# A nanobody against the helical face of a DUF2188 protein

A glutamate projects from a helix of the target, a DUF2188 domain-containing protein from Xanthomonadaceae, into a cluster of serines on the starting nanobody. All structures and binding outcomes here are computed predictions, not measurements.

Target sequence: MAASTLRLIHNAGGWQLLDDGHPVFWFPERDKGLEIARLMADARNLNHGTATTVEAQNDDGIVETVAAFG

Starting nanobody: QVQLQESGGGLVQAGGSLRLSCTTSGRTSSISSVSWFRQAPGEEREFVGAIFREGGSTYYADSVKGRFTISRDNAKNTFYLQMNSLKTEDTAVYYCAAAVPIRGRPGGSRIYWGQGTQVTVSS

The two are predicted to dock like this:
Amino acid sequence: MAASTLRLIHNAGGWQLLDDGHPVFWFPERDKGLEIARLMADARNLNHGTATTVEAQNDDGIVETVAAFG
Amino acid sequence: QVQLQESGGGLVQAGGSLRLSCTTSGRTSSISSVSWFRQAPGEEREFVGAIFREGGSTYYADSVKGRFTISRDNAKNTFYLQMNSLKTEDTAVYYCAAAVPIRGRPGGSRIYWGQGTQVTVSS
């Protein structure tokens, strides 16, 4: 199964969720974006065992892994 | 611990409407959000939309915006997915999921899934 990555980055005064690099949702608050990303990753792993990583920008602007499924 | 059960699925003609219910039980006061996902045969579960307890904000996938609405009835511990202007590509098993924050782990949540309800949209 191909791995997938969900990434949450600061953009346009809020938080942009990227699905393998493609913008899919924008959230005004980081915690809401992160919660949806975790749900998406869990669903992908639950369904077909697809390894899915959730990454997010931290306070220093560095993207780091915050959850992994699979 | 949280349990979820979907209901309200069925067969409907394209252009029609259907309302799904997600009844929650257990430690329901701990739920921070409820989400709807769907899965067509041979495909991954796809995010449909979510409602957050705090503020009642809702978010939707582009494919359903303007057609689907999520709401809740706190007295019944039930969340709804109202589906209007249904299309054959909306055919799927629909699941609800609840997120419960993990104590001592900011931004982390435990996820509970329902068993799913089939929605079939015929042309």

Numbering runs sequentially along each chain and follows no antibody scheme. The glutamate is target E35, hydrogen-bonded by binder S32 and S33 in CDR1 and S109 in CDR3. Nearby, the binder's framework residues F37 and F47 cover a hydrophobic patch formed by target F25, I36, L39, M40 and A43. Each design mutates the reference, meaning the best binder so far.

## CDR1 and CDR2 around target E35 and I36

F52T replaces a CDR2 phenylalanine that rests against target K32, E35 and I36. The variant is predicted to bind far worse and is set aside. It cannot be placed reliably on the target, so its contacts are unknown, but a short, polar threonine probably cannot cover the surface that the ring does.

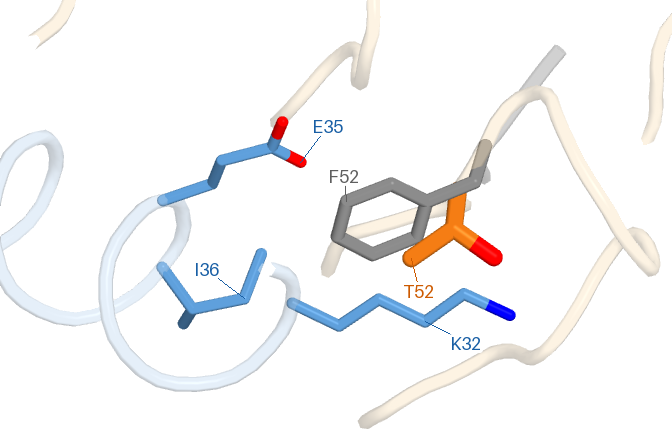
F52T beside target K32, E35 and I36, with the old side chain in gray, the new one in orange and target residues in blue. Here and below, any dashes link polar atoms that lie close in one sampled model; the description keeps to bonds found in a majority of the models.

S35L enlarges a CDR1 serine that only grazes target I36 and L39. Predicted affinity falls below that of the reference, and serine stays. No dependable pose emerges; there may be less room here than the light contact suggests.

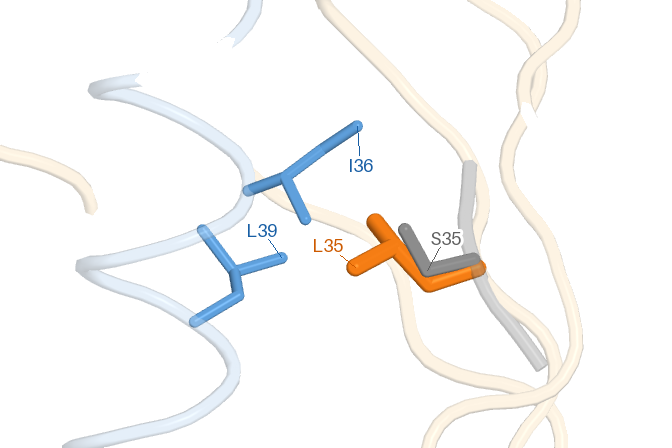
S35L with target I36 and L39.

F52Y adds a hydroxyl to the CDR2 ring lying against target K32, E35 and I36. The result is a large predicted loss, with no trustworthy pose. Since the ring is preserved, the likely difficulty is the hydroxyl, which needs extra space and, if buried, a polar partner.

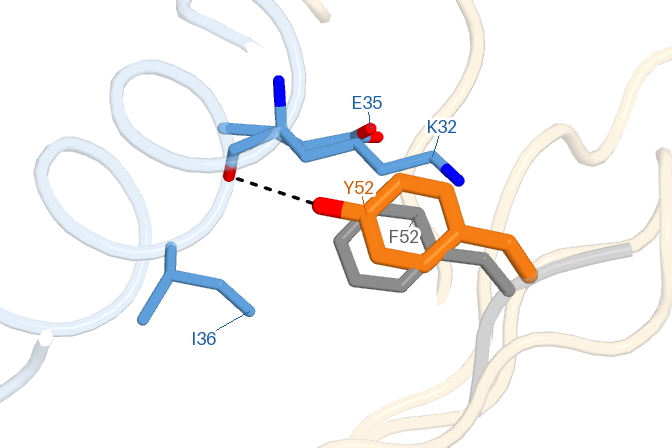
F52Y with target K32, E35 and I36.

S33T adds a methyl group to a CDR1 serine that hydrogen-bonds to target E35. Predicted affinity stays about the same, and the reference is unchanged. Threonine keeps the bond and also leans against E35, an extra contact that apparently adds little.

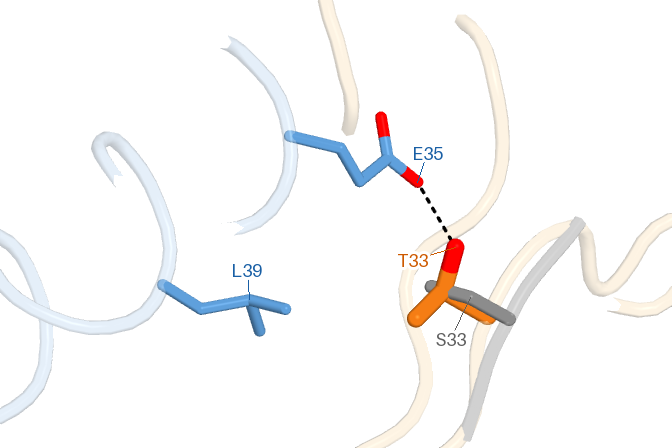
S33T near target E35 and L39.

Y59F removes the hydroxyl from a CDR2 tyrosine that contacts target F27, P28 and K32. This leaves modelled binding much as it is, so tyrosine remains. Phenylalanine settles against target F25 and F27, suggesting that the ring can serve this aromatic patch without the hydroxyl.

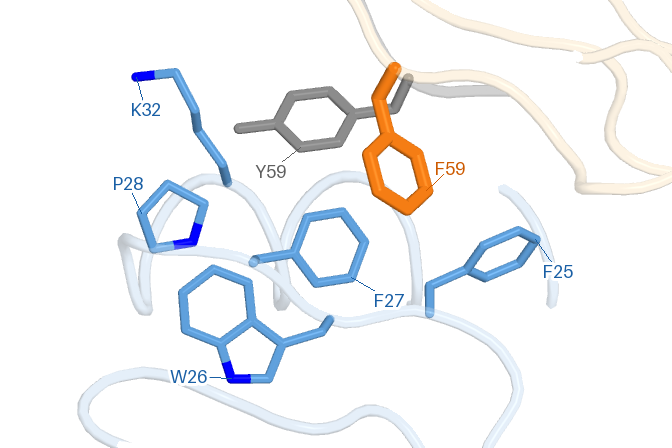
Y59F among target F25, W26, F27, P28 and K32.

## CDR3 beside target D42

I111H replaces a CDR3 isoleucine lying against target L39 and D42. The prediction is an improvement, and this design becomes the reference. Histidine keeps both contacts, reaches target R38 and F69, and hydrogen-bonds to D42. A flat ring with polar nitrogens plausibly suits this mixed surface, since it can pack while offering the carboxylate a partner that isoleucine cannot.

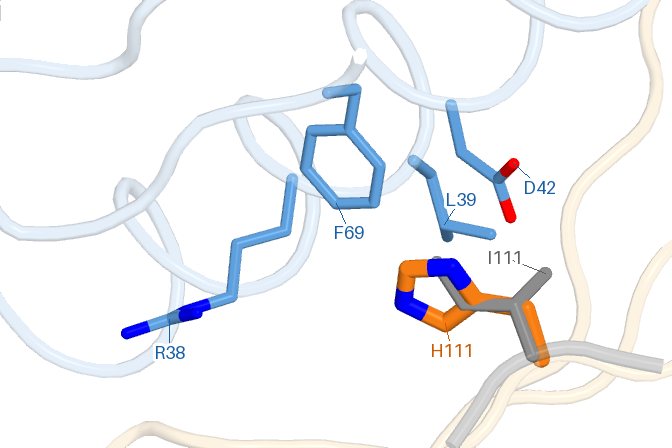
I111H with target R38, L39, D42 and F69.

## CDR1 and CDR2 across the helix and strand

F52H, made with H111 in place, puts a smaller, polar ring where phenylalanine meets target K32, E35 and I36. The variant is predicted to bind worse and is dropped. The nanobody adopts a different pose, in which H52 touches only E35. An aromatic ring alone seems insufficient, and phenylalanine's size and hydrophobicity probably matter too.

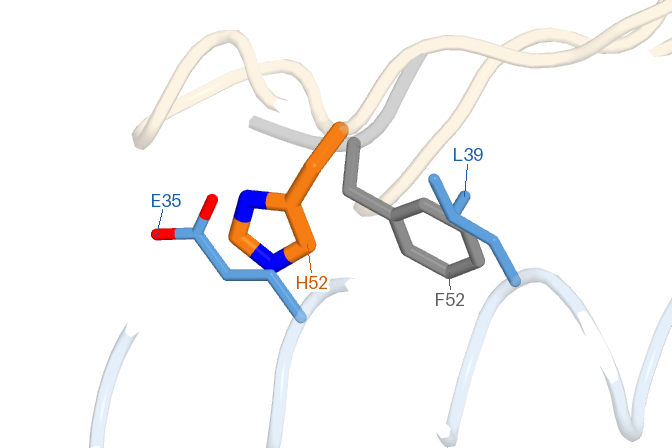
F52H near target E35 and L39, with the old binder laid onto the new pose.

S33D puts a negative charge in place of the serine bonded to target E35. Predicted affinity is roughly retained, and the reference stands. Aspartate sits close to the like-charged E35, and binder S32 loses its bond to that glutamate. Meanwhile, binder S109 and H111 gain hydrogen bonds to E35 and binder Y59 reaches target I36, which may offset the repulsion.

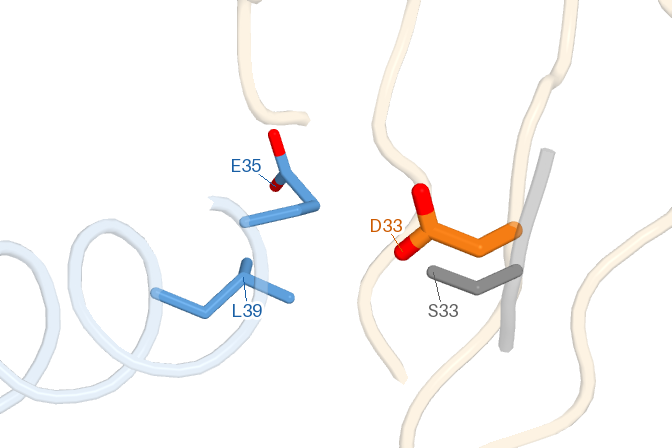
S33D near target E35 and L39.

S33R gives the same serine, a partner of target E35, a long, positive side chain instead. A large predicted loss follows, and no reliable pose is found. Opposite charges might be expected to pair, but arginine is perhaps too bulky for a place that accepts serine, threonine and aspartate.

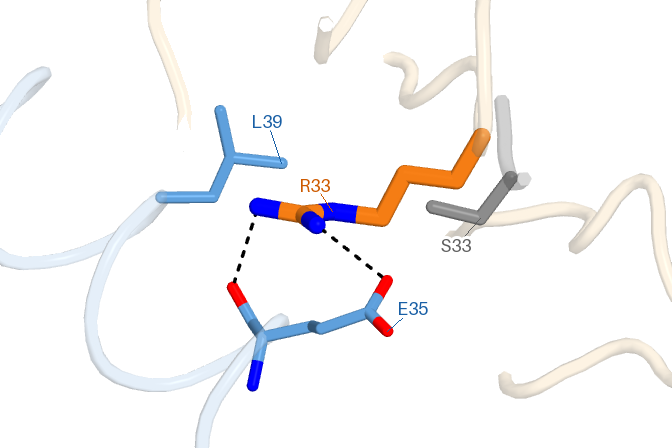
S33R near target E35 and L39.

F52K exchanges the ring against target K32, E35 and I36 for a flexible, charged chain. Predicted affinity goes down sharply, and the placement of the binder is uncertain. Any attraction to E35 presumably fails to repay the lost ring packing, and target K32 may repel the lysine.

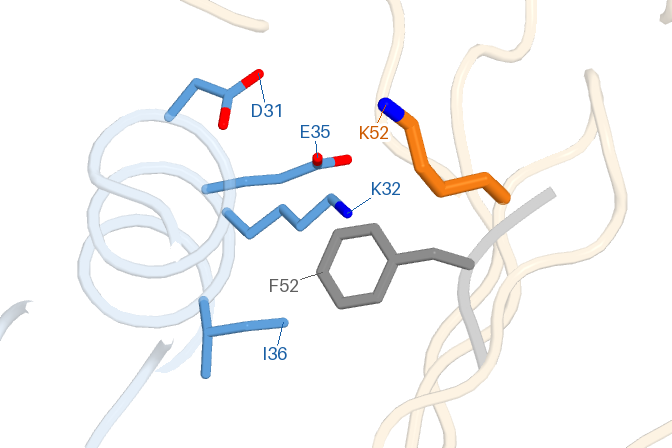
F52K with target D31, K32, E35 and I36.

S35Y places a large aromatic residue where serine lightly brushes target I36 and L39. It weakens modelled binding and is not kept. The pose changes, with tyrosine contacting target L39, D42 and A43 and hydrogen-bonding to D42. These contacts probably come at the expense of the original fit.

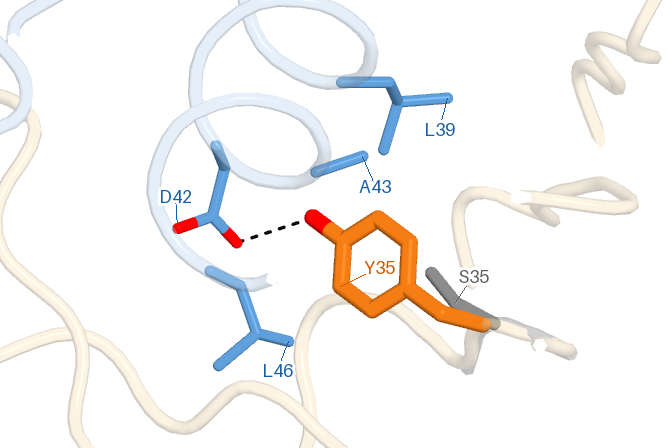
S35Y with target L39, D42, A43 and L46, the old binder laid onto the new pose.

Y59S removes the CDR2 ring that, in the current reference, spans target F25, F27, P28 and K32. The prediction is impaired binding, so tyrosine stays. Serine reaches only F27. Together with Y59F, this suggests that the ring contributes more than the hydroxyl.

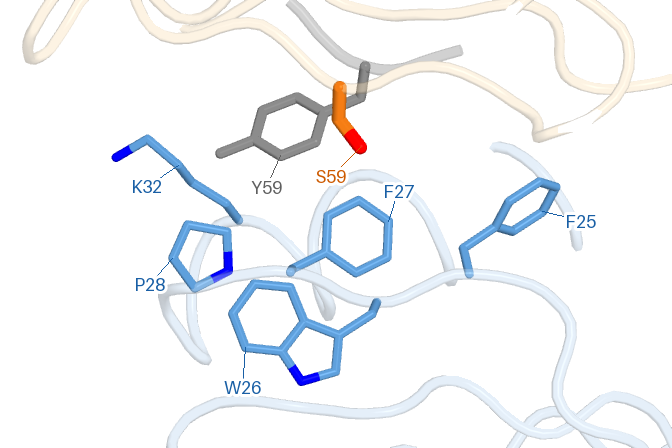
Y59S among target F25, W26, F27, P28 and K32.

## The binder loops around target R38 and L39

G107K adds a long, basic side chain to a CDR3 glycine whose backbone hydrogen-bonds to target R38. The variant is predicted to bind better and becomes the reference, now I111H+G107K. Lysine only skims target R38 and V66, while binder S109 gains a hydrogen bond to R38. The lysine's own contacts explain little; replacing a flexible glycine may favor a more useful loop shape.

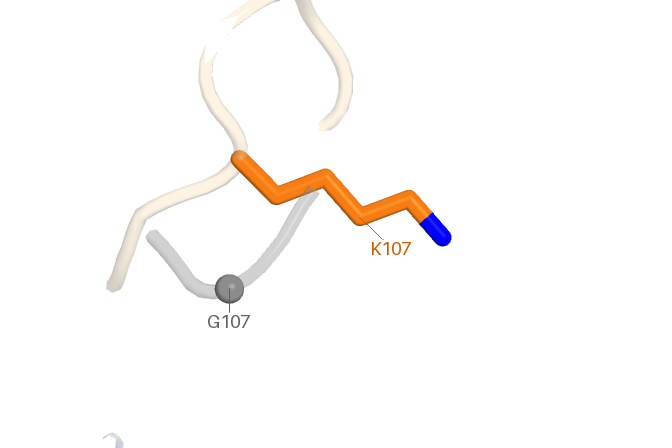
G107K with the old binder laid onto the new pose and no target residue close enough to be drawn.

S35F puts a nonpolar ring in place of the serine at the edge of target I36 and L39. Predicted affinity is diminished, and the reference holds. The ring contacts target E35, I36 and L39, binder A50 closes on I36, and binder Y59 and S109 bond to target E29 and E35, respectively. However, binder S32 and S33 lose their bonds to E35, and S109 loses its bond to target R38. As with leucine and tyrosine, bulk here seems to cost more than it brings.

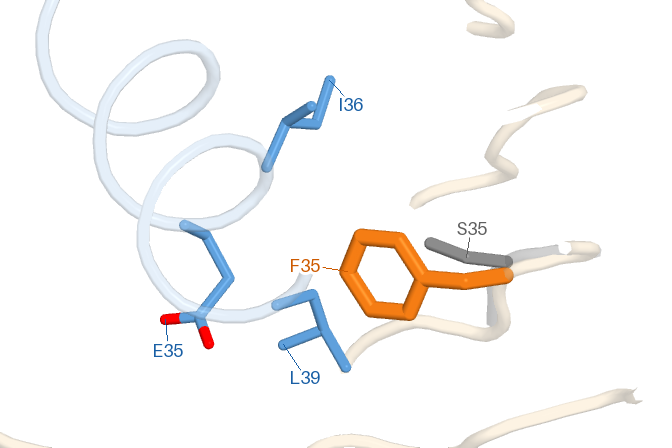
S35F with target E35, I36 and L39.

H111I restores the starting isoleucine where histidine touches target R38, L39, D42 and F69 and bonds to D42. The predicted loss is large. Isoleucine contacts only L39 and D42, without the hydrogen bond, and binder S109 lets go of R38. A new backbone bond between binder E43 and target H48 evidently does not compensate, so histidine remains important alongside K107.

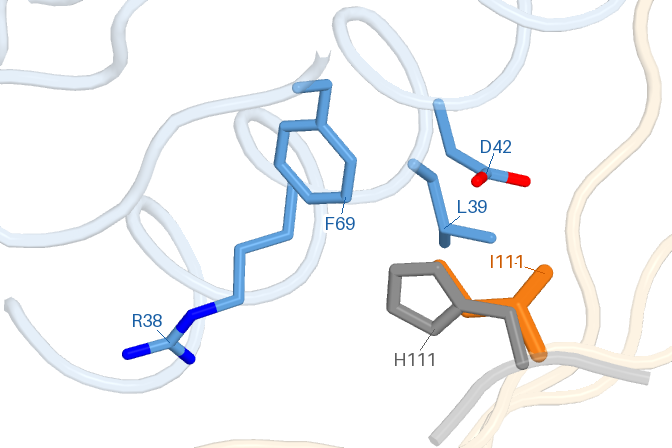
H111I with target R38, L39, D42 and F69.

## CDR2 and CDR3 from target F27 to D42

A50G strips the methyl group from a CDR2 alanine in faint contact with target I36. Predicted affinity drops steeply, and no credible pose results. So slight a contact does not explain the loss. Glycine may loosen the strand leading to binder F52 or leave a small cavity.

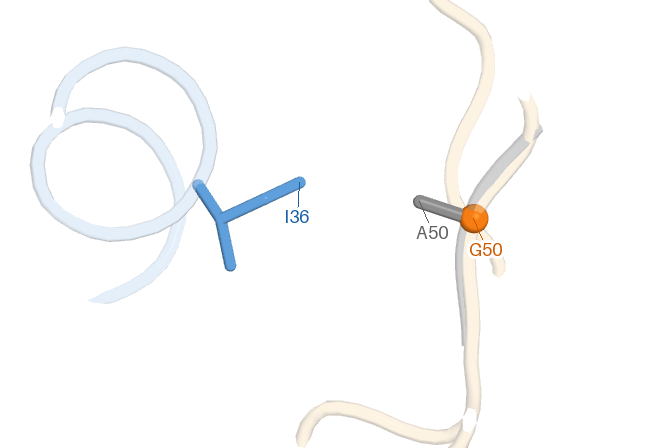
A50G beside target I36, with the variant laid onto the earlier design's pose.

H111L substitutes leucine for the histidine that bonds to target D42 and also meets R38, L39 and F69. It greatly weakens modelled binding. Leucine touches the same target residues, but the bond to D42 is gone, as is the one between binder S109 and target R38. With those neighbors still covered, polar bonding is the likeliest source of histidine's advantage.

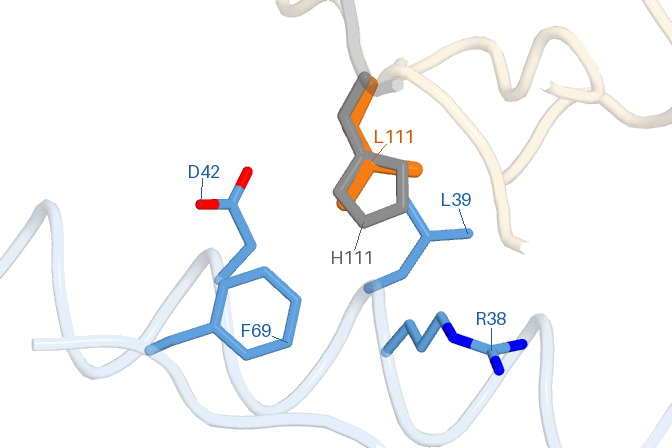
H111L with target R38, L39, D42 and F69.

H111V puts a short, branched side chain in the histidine's place among target R38, L39, D42 and F69. The prediction is severe impairment, and histidine stays. Valine reaches only L39 and cannot bond to D42, and binder S109 again loses R38. It appears to lack both the reach and the polarity needed here.

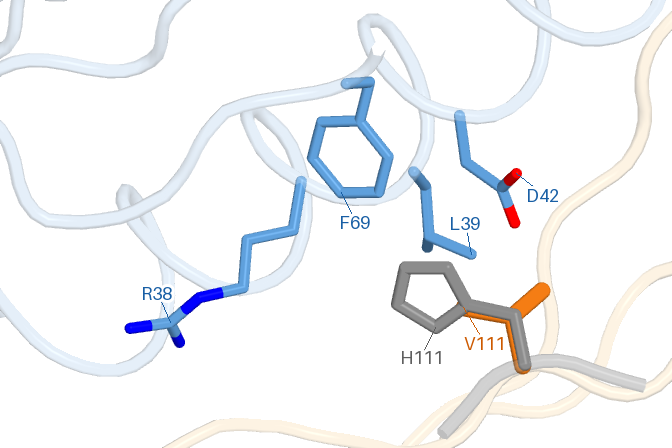
H111V with target R38, L39, D42 and F69.

Y59F, now made on I111H+G107K, removes the hydroxyl from the tyrosine against target F27, P28 and K32. The variant is predicted to bind about as well and does not replace the reference. Phenylalanine keeps the same contacts, again suggesting that the hydroxyl is dispensable.

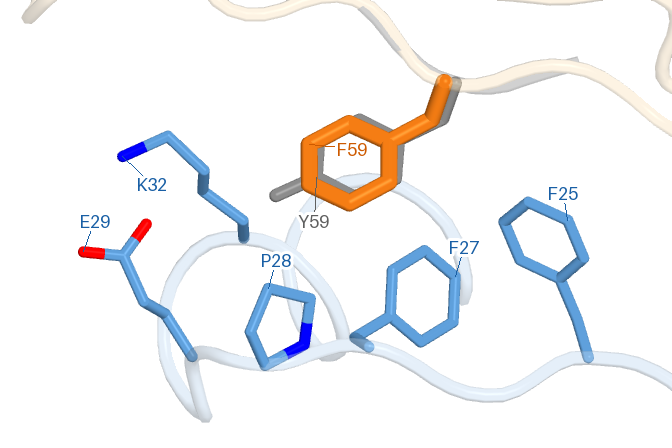
Y59F among target F25, F27, P28, E29 and K32.

## The whole interface

The best design is I111H+G107K. It is predicted to bind far better than the starting nanobody, with moderate confidence in the modelled interface.

Final nanobody: QVQLQESGGGLVQAGGSLRLSCTTSGRTSSISSVSWFRQAPGEEREFVGAIFREGGSTYYADSVKGRFTISRDNAKNTFYLQMNSLKTEDTAVYYCAAAVPIRGRPKGSRHYWGQGTQVTVSS

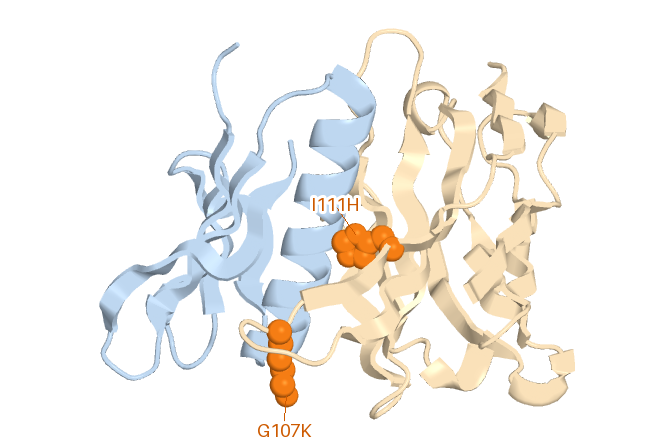
The final complex, with the target in pale blue, the binder in pale orange and the side chains that differ from the start as orange spheres.

In CDR3, the predictions favor histidine at binder position 111, where it both packs among target R38, L39 and F69 and hydrogen-bonds to D42. They also favor lysine over glycine at 107, possibly through loop shape and the bond from binder S109 to target R38.

In CDR2, they favor phenylalanine at 52 over every replacement tried, alanine over glycine at 50, and an aromatic ring, either tyrosine or phenylalanine, at 59. In CDR1, they favor compact side chains: serine at 35, and serine, threonine or aspartate at 33. Binder F37, F47 and W113 supply framework packing in the model, though no mutation tests them.

The predictions argue against aliphatic residues at 111, added bulk at 35, removal of the ring at 59, and long positive side chains at 33 or 52, however inviting the charge on target E35 looks.